# Fitting an antibody Fv to a DUF7674 protein

The binder covers a mostly helical surface of a DUF7674 domain-containing protein from Pseudomonadota. There, a patch of nonpolar side chains adjoins an acidic stretch that runs from a helix into a loop.

Target sequence: MSTNHQDDLLAELVKIFPEFRAVWEEENEDEEFRSSSLHSVYMSFLPFVAVAHPTQKQWQLLADHLSEAVASGADRENAADTCFLEHLHQVRLNKILRPLLSKAALAYVRV

Starting Fv: VH: EVQLVQSGAEVKKPGSSVKVSCKASGYTFTDHNMHWVRQAPGQGLEWIGYIDPYTGKTKYAQKFQGRVTLTSDKSTSTAYMELSSLRSEDTAVYYCAREKQPFYVFDVWGQGTTVTVSS VL: DIQMTQSPSSLSASVGDRVTITCRASEHIFYRLSWYQQKPGKVPKLLIYNLNIPQEGVPSRFSGSGSGTDFTLTISSLQPEDVATYYCQHARKYRSTFGQGTRLEIK

Predicted complex (target, then binder):
Amino acid sequence: MSTNHQDDLLAELVKIFPEFRAVWEEENEDEEFRSSSLHSVYMSFLPFVAVAHPTQKQWQLLADHLSEAVASGADRENAADTCFLEHLHQVRLNKILRPLLSKAALAYVRV
Amino acid sequence: EVQLVQSGAEVKKPGSSVKVSCKASGYTFTDHNMHWVRQAPGQGLEWIGYIDPYTGKTKYAQKFQGRVTLTSDKSTSTAYMELSSLRSEDTAVYYCAREKQPFYVFDVWGQGTTVTVSS
Amino acid sequence: DIQMTQSPSSLSASVGDRVTITCRASEHIFYRLSWYQQKPGKVPKLLIYNLNIPQEGVPSRFSGSGSGTDFTLTISSLQPEDVATYYCQHARKYRSTFGQGTRLEIK
Repeated sequence: MSTNHQDDLLAELVKIFPEFRAVWEEENEDEEFRSSSLHSVYMSFLPFVAVAHPTQKQWQLLADHLSEAVASGADRENAADTCFLEHLHQVRLNKILRPLLSKAALAYVRV
Repeated sequence: EVQLVQSGAEVKKPGSSVKVSCKASGYTFTDHNMHWVRQAPGQGLEWIGYIDPYTGKTKYAQKFQGRVTLTSDKSTSTAYMELSSLRSEDTAVYYCAREKQPFYVFDVWGQGTTVTVSS
Repeated sequence: DIQMTQSPSSLSASVGDRVTITCRASEHIFYRLSWYQQKPGKVPKLLIYNLNIPQEGVPSRFSGSGSGTDFTLTISSLQPEDVATYYCQHARKYRSTFGQGTRLEIK
């Protein structure tokens, strides 16, 4: 049982992409504008991953993470959908990720 | 179609204030921050600040702190910029611009409002 | 404050030329660098965001690249309609900074 859902999500993504930690810390350095939501983690992560040049292993791990988040339901599913999956087309990642996602997660990916 | 339509040109005296409106249509007004950018004649783009129309929170560039006030009206989908203590160097075209989330860039711009400050 | 410095301030090139415009940040800014085009008498238009993603409707001859502090806008084959001033932008969650602009003309 986690008492800080944002920290858990951040740790999961940093495990796949260690360089994301520095980006997250820079973007959240202003305490006045800091958010504790799961959505804010994905909002920072999406633009980062678009320029990160992931390896094939990182793509598969990310797809597995997203598919598991959707399967978990509730807040995890809502954040993964609204702040990541439905925006994939904006960063041209929909083609790469679609074949790796579960059916449930794929349903959120827009054209 | 997403549009930002601004109020008309203004001629003002030094020391006075101006309030420019920016009416949004074609999208959910409270889902996007609204930025203000100005351009003096023959000069580049200068960021003034933004408002989050959902929360009312604002952030201003240091240069404008104390002279600018950004507000919005959810019921009319309209953002406002008020600049006080006008000087001749405030003569510029003032733009409103919609933020593209989560990239913080400006994907839709108003047509601009010319503000001329002269005695 | 992070400053964005563009080079050159202005340039002339012929139709069909490859054109490059550079933008340098005063400190490391990762990848949050974007480009705008402003044609004479028109409002600014977003061209490239998040380093290298073209906005919808932007011709394929426009591309962005770079990292850290040094960034480039490239026009692979200059067209007459590309006469404009180009601005780079560092966009953050709570602040935006524009470069001073690069004026591009056809000779």

All structures and binding outcomes here come from computation, not experiment. Binder residues are marked heavy or light, and unmarked residues belong to the target. Numbering is sequential along each chain, following no antibody scheme. Each candidate modifies the running best, initially the starting Fv.

## Candidate 1

After light F30→R + light Y94→N, how well is the Fv predicted to bind?

Result: Probably better than before. In CDR-L1, light R30 keeps the phenylalanine's contact with target V23 and forms a salt bridge with E26. In CDR-L3, light N94 still touches F33 and hydrogen-bonds to D30, where tyrosine only packed. Polar partners plausibly suit this acidic stretch. Both replacements carry forward.

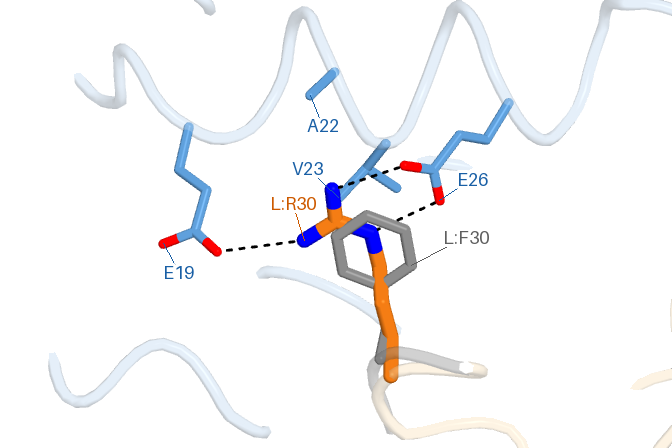
Light F30→R, old side chain gray and new orange, with target A22, V23 and E26 in blue. Dashes in these pictures mark polar contacts in a single prediction; some don't hold up in repeat predictions, and the text doesn't count them.

## Candidate 2

True or false: heavy F103→L + light Y49→V + light R92→Y costs predicted binding.

Result: True, a great deal. No reliable pose emerges. In the running best, heavy F103 in CDR-H3 lies against target P47, Q90 and V91, and framework residue light Y49 hydrogen-bonds to the Q90 backbone. Leucine offers less surface and valine lacks the hydroxyl, so either could be responsible.

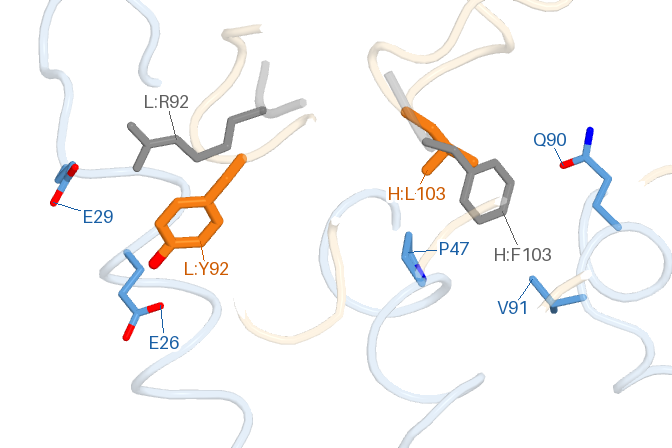
Heavy F103→L + light R92→Y, overlaid on the earlier pose, with target E26, E29, P47, Q90 and V91.

## Candidate 3

With heavy P102→R + heavy F103→G + light K93→Y, would the modelled grip be firmer?

Result: No, it is predicted to be far weaker. The binder's placement becomes uncertain. Putting a charge beside target M43, L46 and P47 while deleting the neighbouring ring probably spoils nonpolar packing. The lysine that hydrogen-bonds to N28 is also gone.

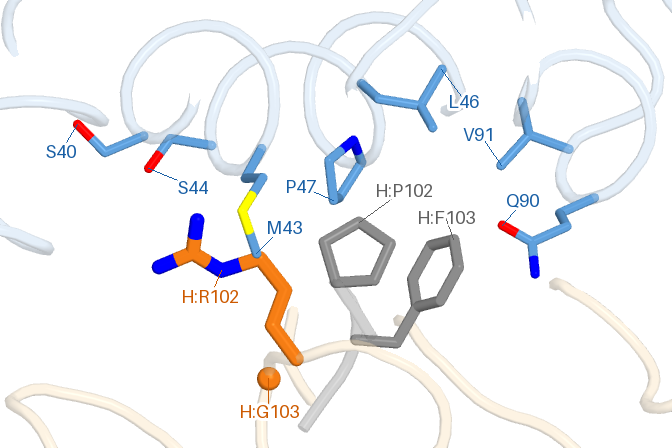
Heavy P102→R + heavy F103→G, overlaid on the earlier pose, with target M43, L46, P47 and V91.

## Candidate 4

How does light Y31→N + light I53→E compare with the running best in predicted affinity?

Result: It falls far short. Light N31 gains a hydrogen bond to the target's P47 backbone but gives up the ring's packing against P47 and F48. Light E53 keeps V91 and adds a salt bridge to target R92, while hydrogen bonds to D30 and E32 disappear elsewhere. The new polar contacts apparently cannot offset these losses.

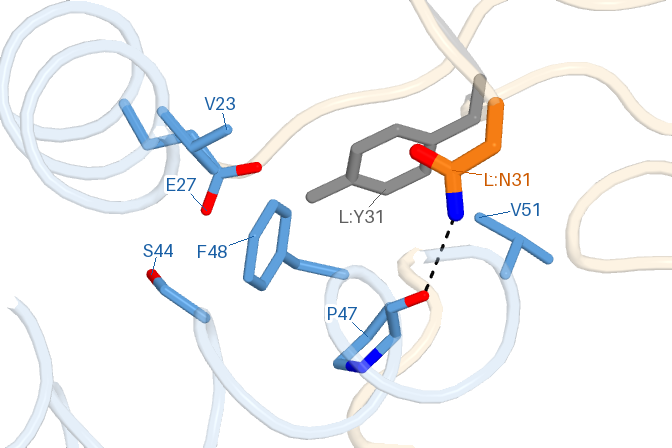
Light Y31→N with target P47, F48 and V51.

## Candidate 5

Determine whether computed binding rises after heavy Q101→N + light Y49→T + light N50→D.

Result: No, it falls steeply. The complex cannot be modelled with confidence. Beforehand, heavy Q101 touches target M43, and light Y49 and light N50 hydrogen-bond to the backbones of Q90 and P47. Threonine probably cannot reach, and charged aspartate cannot donate a hydrogen bond as asparagine does.

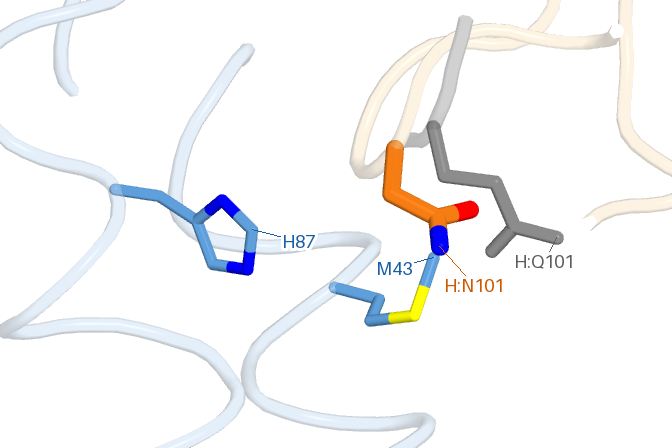
Heavy Q101→N with target M43 and H87.

## Candidate 6

After heavy P102→I + light Y31→F, what binding is expected?

Result: Probably stronger than before. Heavy I102 keeps target M43 and P47, trading L46 for C83 and H87. Light F31 retains P47, F48 and V51 and adds V23. Nearby, light R32 gains contacts with E27 and the M43 backbone. Fuller nonpolar packing may explain the gain, though neither replacement is tested alone. Both carry forward.

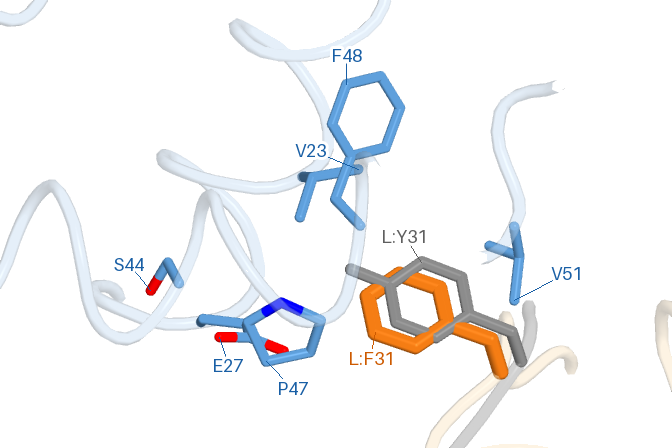
Light Y31→F with target V23, P47, F48 and V51.

## Candidate 7

True or false: heavy K57→Y + heavy Q101→S + light I53→V weakens predicted binding.

Result: True, by a wide margin. In CDR-H2, heavy Y57 still meets target F33 but loses the lysine's hydrogen bond to the E32 backbone. Heavy S101 only grazes H87, and light V53 loses V91. Shorter side chains seem to loosen the fit, and heavy I102 also shifts from P47 to L46.

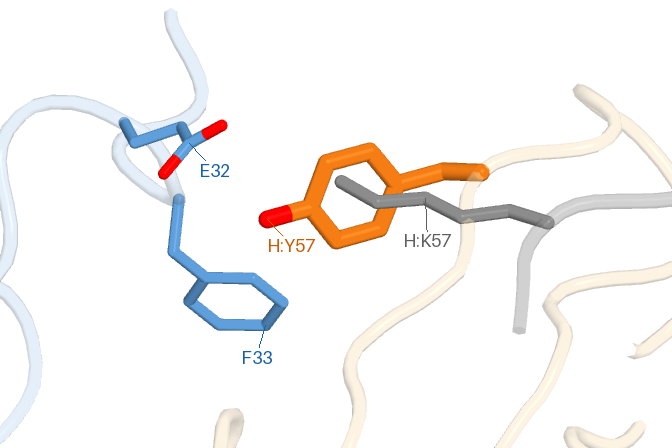
Heavy K57→Y with target E32 and F33.

## Candidate 8

Would heavy I102→V + light P54→G + light N94→M hold the target more firmly in the model?

Result: No, much less firmly. The pose changes, and heavy V102 keeps none of isoleucine's steady contacts, suggesting that valine fills this spot poorly. Light G54 also exchanges packing against target R92 for a backbone hydrogen bond to Q90, and light M94 touches D30 without hydrogen bonding, so the cause may be shared.

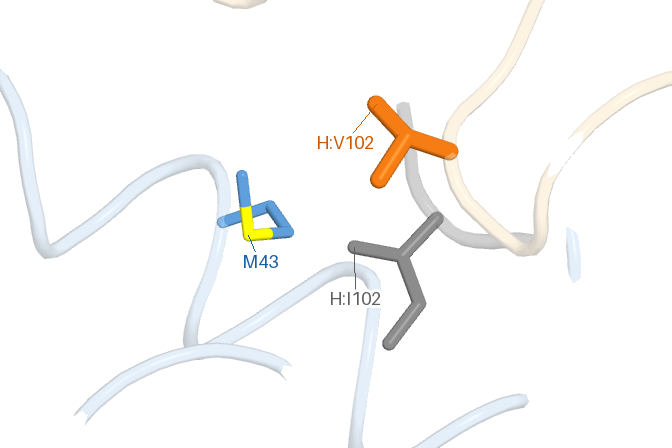
Heavy I102→V with target M43, the old binder overlaid on the new pose.

## Candidate 9

Where does light F31→L + light N50→P stand against the running best in computed affinity?

Result: Far below it. No dependable pose is found. Both original residues meet target P47, one with a ring and the other with a hydrogen bond to its backbone. Leucine lacks the flat aromatic face, while proline cannot donate that bond and may distort CDR-L2.

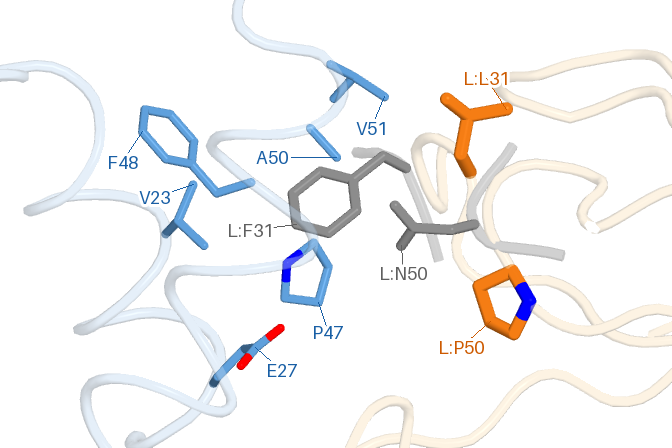
Light F31→L + light N50→P with target V23, P47, F48 and V51.

## Candidate 10

Determine whether heavy Q101→K + heavy I102→F + light L51→A raises predicted binding.

Result: No, it drops sharply. Heavy F102 reaches target L46 but loses P47, heavy K101 leaves H87, and light A51 loses a marginal contact with V51. Heavy F103 and light R32 shed contacts too, suggesting that the bulkier ring or the new charge displaces its neighbours.

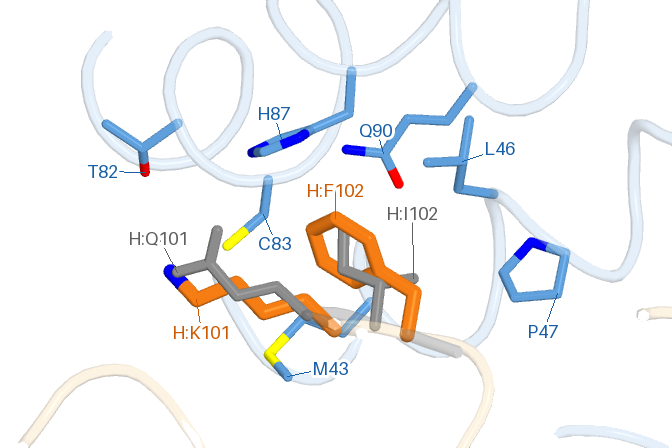
Heavy I102→F + heavy Q101→K with target M43, L46, P47, C83 and H87.

## Candidate 11

After light F31→Y + light L51→A + light N94→Y, how well is the Fv expected to bind?

Result: Probably far less well. Its position on the target is unresolved. The replacements return a hydroxyl to the ring beside target F48 and remove the asparagine that bonds to D30. Yet both tyrosines contact the target in the starting Fv, so the contacts do not explain so large a loss.

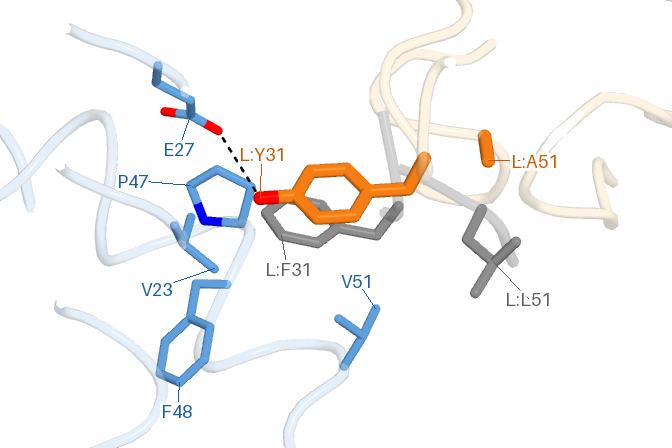
Light F31→Y + light L51→A with target V23, P47, F48 and V51.

## Candidate 12

True or false: heavy D31→S + heavy Y104→L + light I53→L sacrifices predicted binding.

Result: False; predicted binding improves. Light L53 rests against target V91, as isoleucine does. Heavy position 31 has no steady contact before or after, and heavy L104 gives up a faint one with M43. No new contact accounts for the gain. All three replacements carry forward.

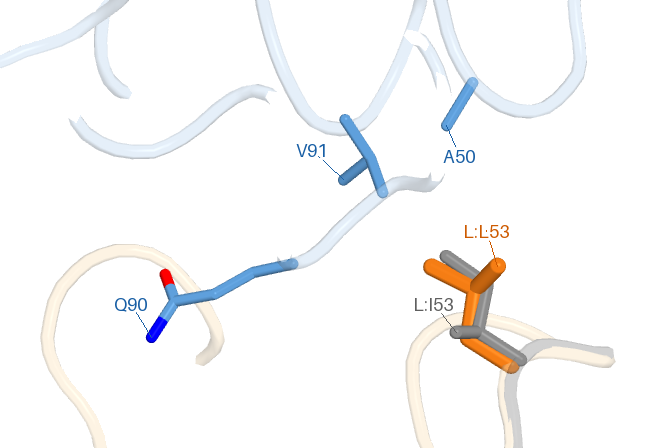
Light I53→L with target A50, Q90 and V91.

## Candidate 13

With heavy F103→M + light R32→I + light P54→I, would the predicted hold be tighter?

Result: No, far looser. The model settles on no trustworthy arrangement. Isoleucine cannot reproduce the salt bridge from light R32 to target E27, and flexible methionine may cover P47, Q90 and V91 less well than a ring. Replacing the proline beside target R92 could also contribute.

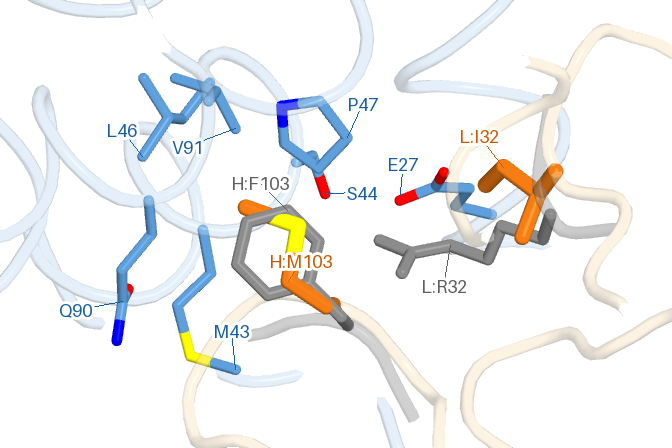
Heavy F103→M + light R32→I with target E27, P47, Q90 and V91.

## Candidate 14

How does the expected affinity of light P54→L + light N94→T compare with that of the running best?

Result: It matches closely. Light L54 loses target R92, and light T94 touches D30 and F33 without the hydrogen bond, while heavy I102 adds L46. The lost contacts appear dispensable or compensated. Neither replacement is kept.

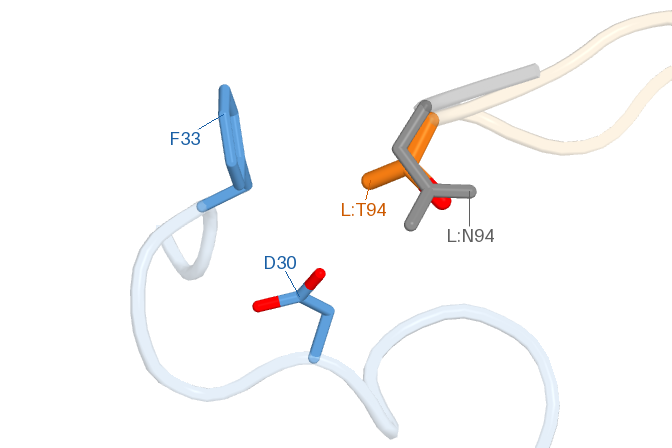
Light N94→T with target D30 and F33.

## Candidate 15

Determine whether modelled binding rises after heavy Y50→R + heavy F103→P.

Result: No, it falls a long way. No convincing pose results. Heavy Y50 only brushes target F33, whereas heavy F103 covers P47, Q90 and V91. Losing that ring and constraining CDR-H3 with proline is a plausible cause, although the added charge may matter too.

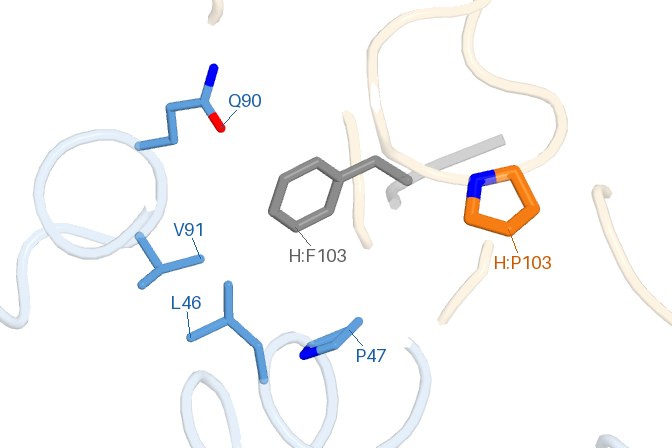
Heavy F103→P, overlaid on the earlier pose, with target P47, Q90 and V91.

## What this target wants

Candidate 12, which inherits the replacements of candidates 1 and 6, is the overall best. It has a confidently modelled interface and is predicted to bind far better than the starting Fv.

Final Fv: VH: EVQLVQSGAEVKKPGSSVKVSCKASGYTFTSHNMHWVRQAPGQGLEWIGYIDPYTGKTKYAQKFQGRVTLTSDKSTSTAYMELSSLRSEDTAVYYCAREKQIFLVFDVWGQGTTVTVSS VL: DIQMTQSPSSLSASVGDRVTITCRASEHIRFRLSWYQQKPGKVPKLLIYNLNLPQEGVPSRFSGSGSGTDFTLTISSLQPEDVATYYCQHARKNRSTFGQGTRLEIK

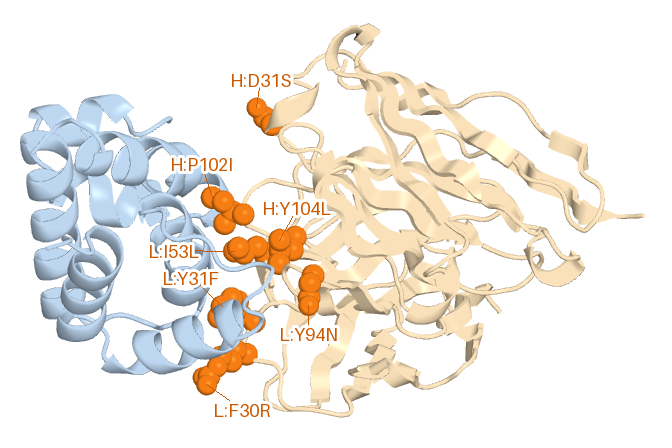
The final complex, target pale blue and binder pale orange, with side chains that differ from the start as orange spheres.

Because every candidate combines replacements, preferences at single positions are inferences. Around target P47, the predictions favor close nonpolar packing: phenylalanine at heavy 103 and light 31, isoleucine at heavy 102, and leucine at light 53 against nearby V91. They also favor keeping light Y49 and light N50, which hydrogen-bond to the target's backbone.

Along the acidic stretch, they favor positive or hydrogen-bonding side chains. Light R30, light R32 and light R92 pair with target E26, E27 and E29, while light K93 bonds to N28 and heavy K57 to the E32 backbone. Light positions 54 and 94 allow some latitude, accepting leucine and threonine together.

The predictions argue against removing the central rings, substituting valine, phenylalanine or arginine at heavy 102, losing the backbone hydrogen bonds, or trading central nonpolar packing for extra polar contacts.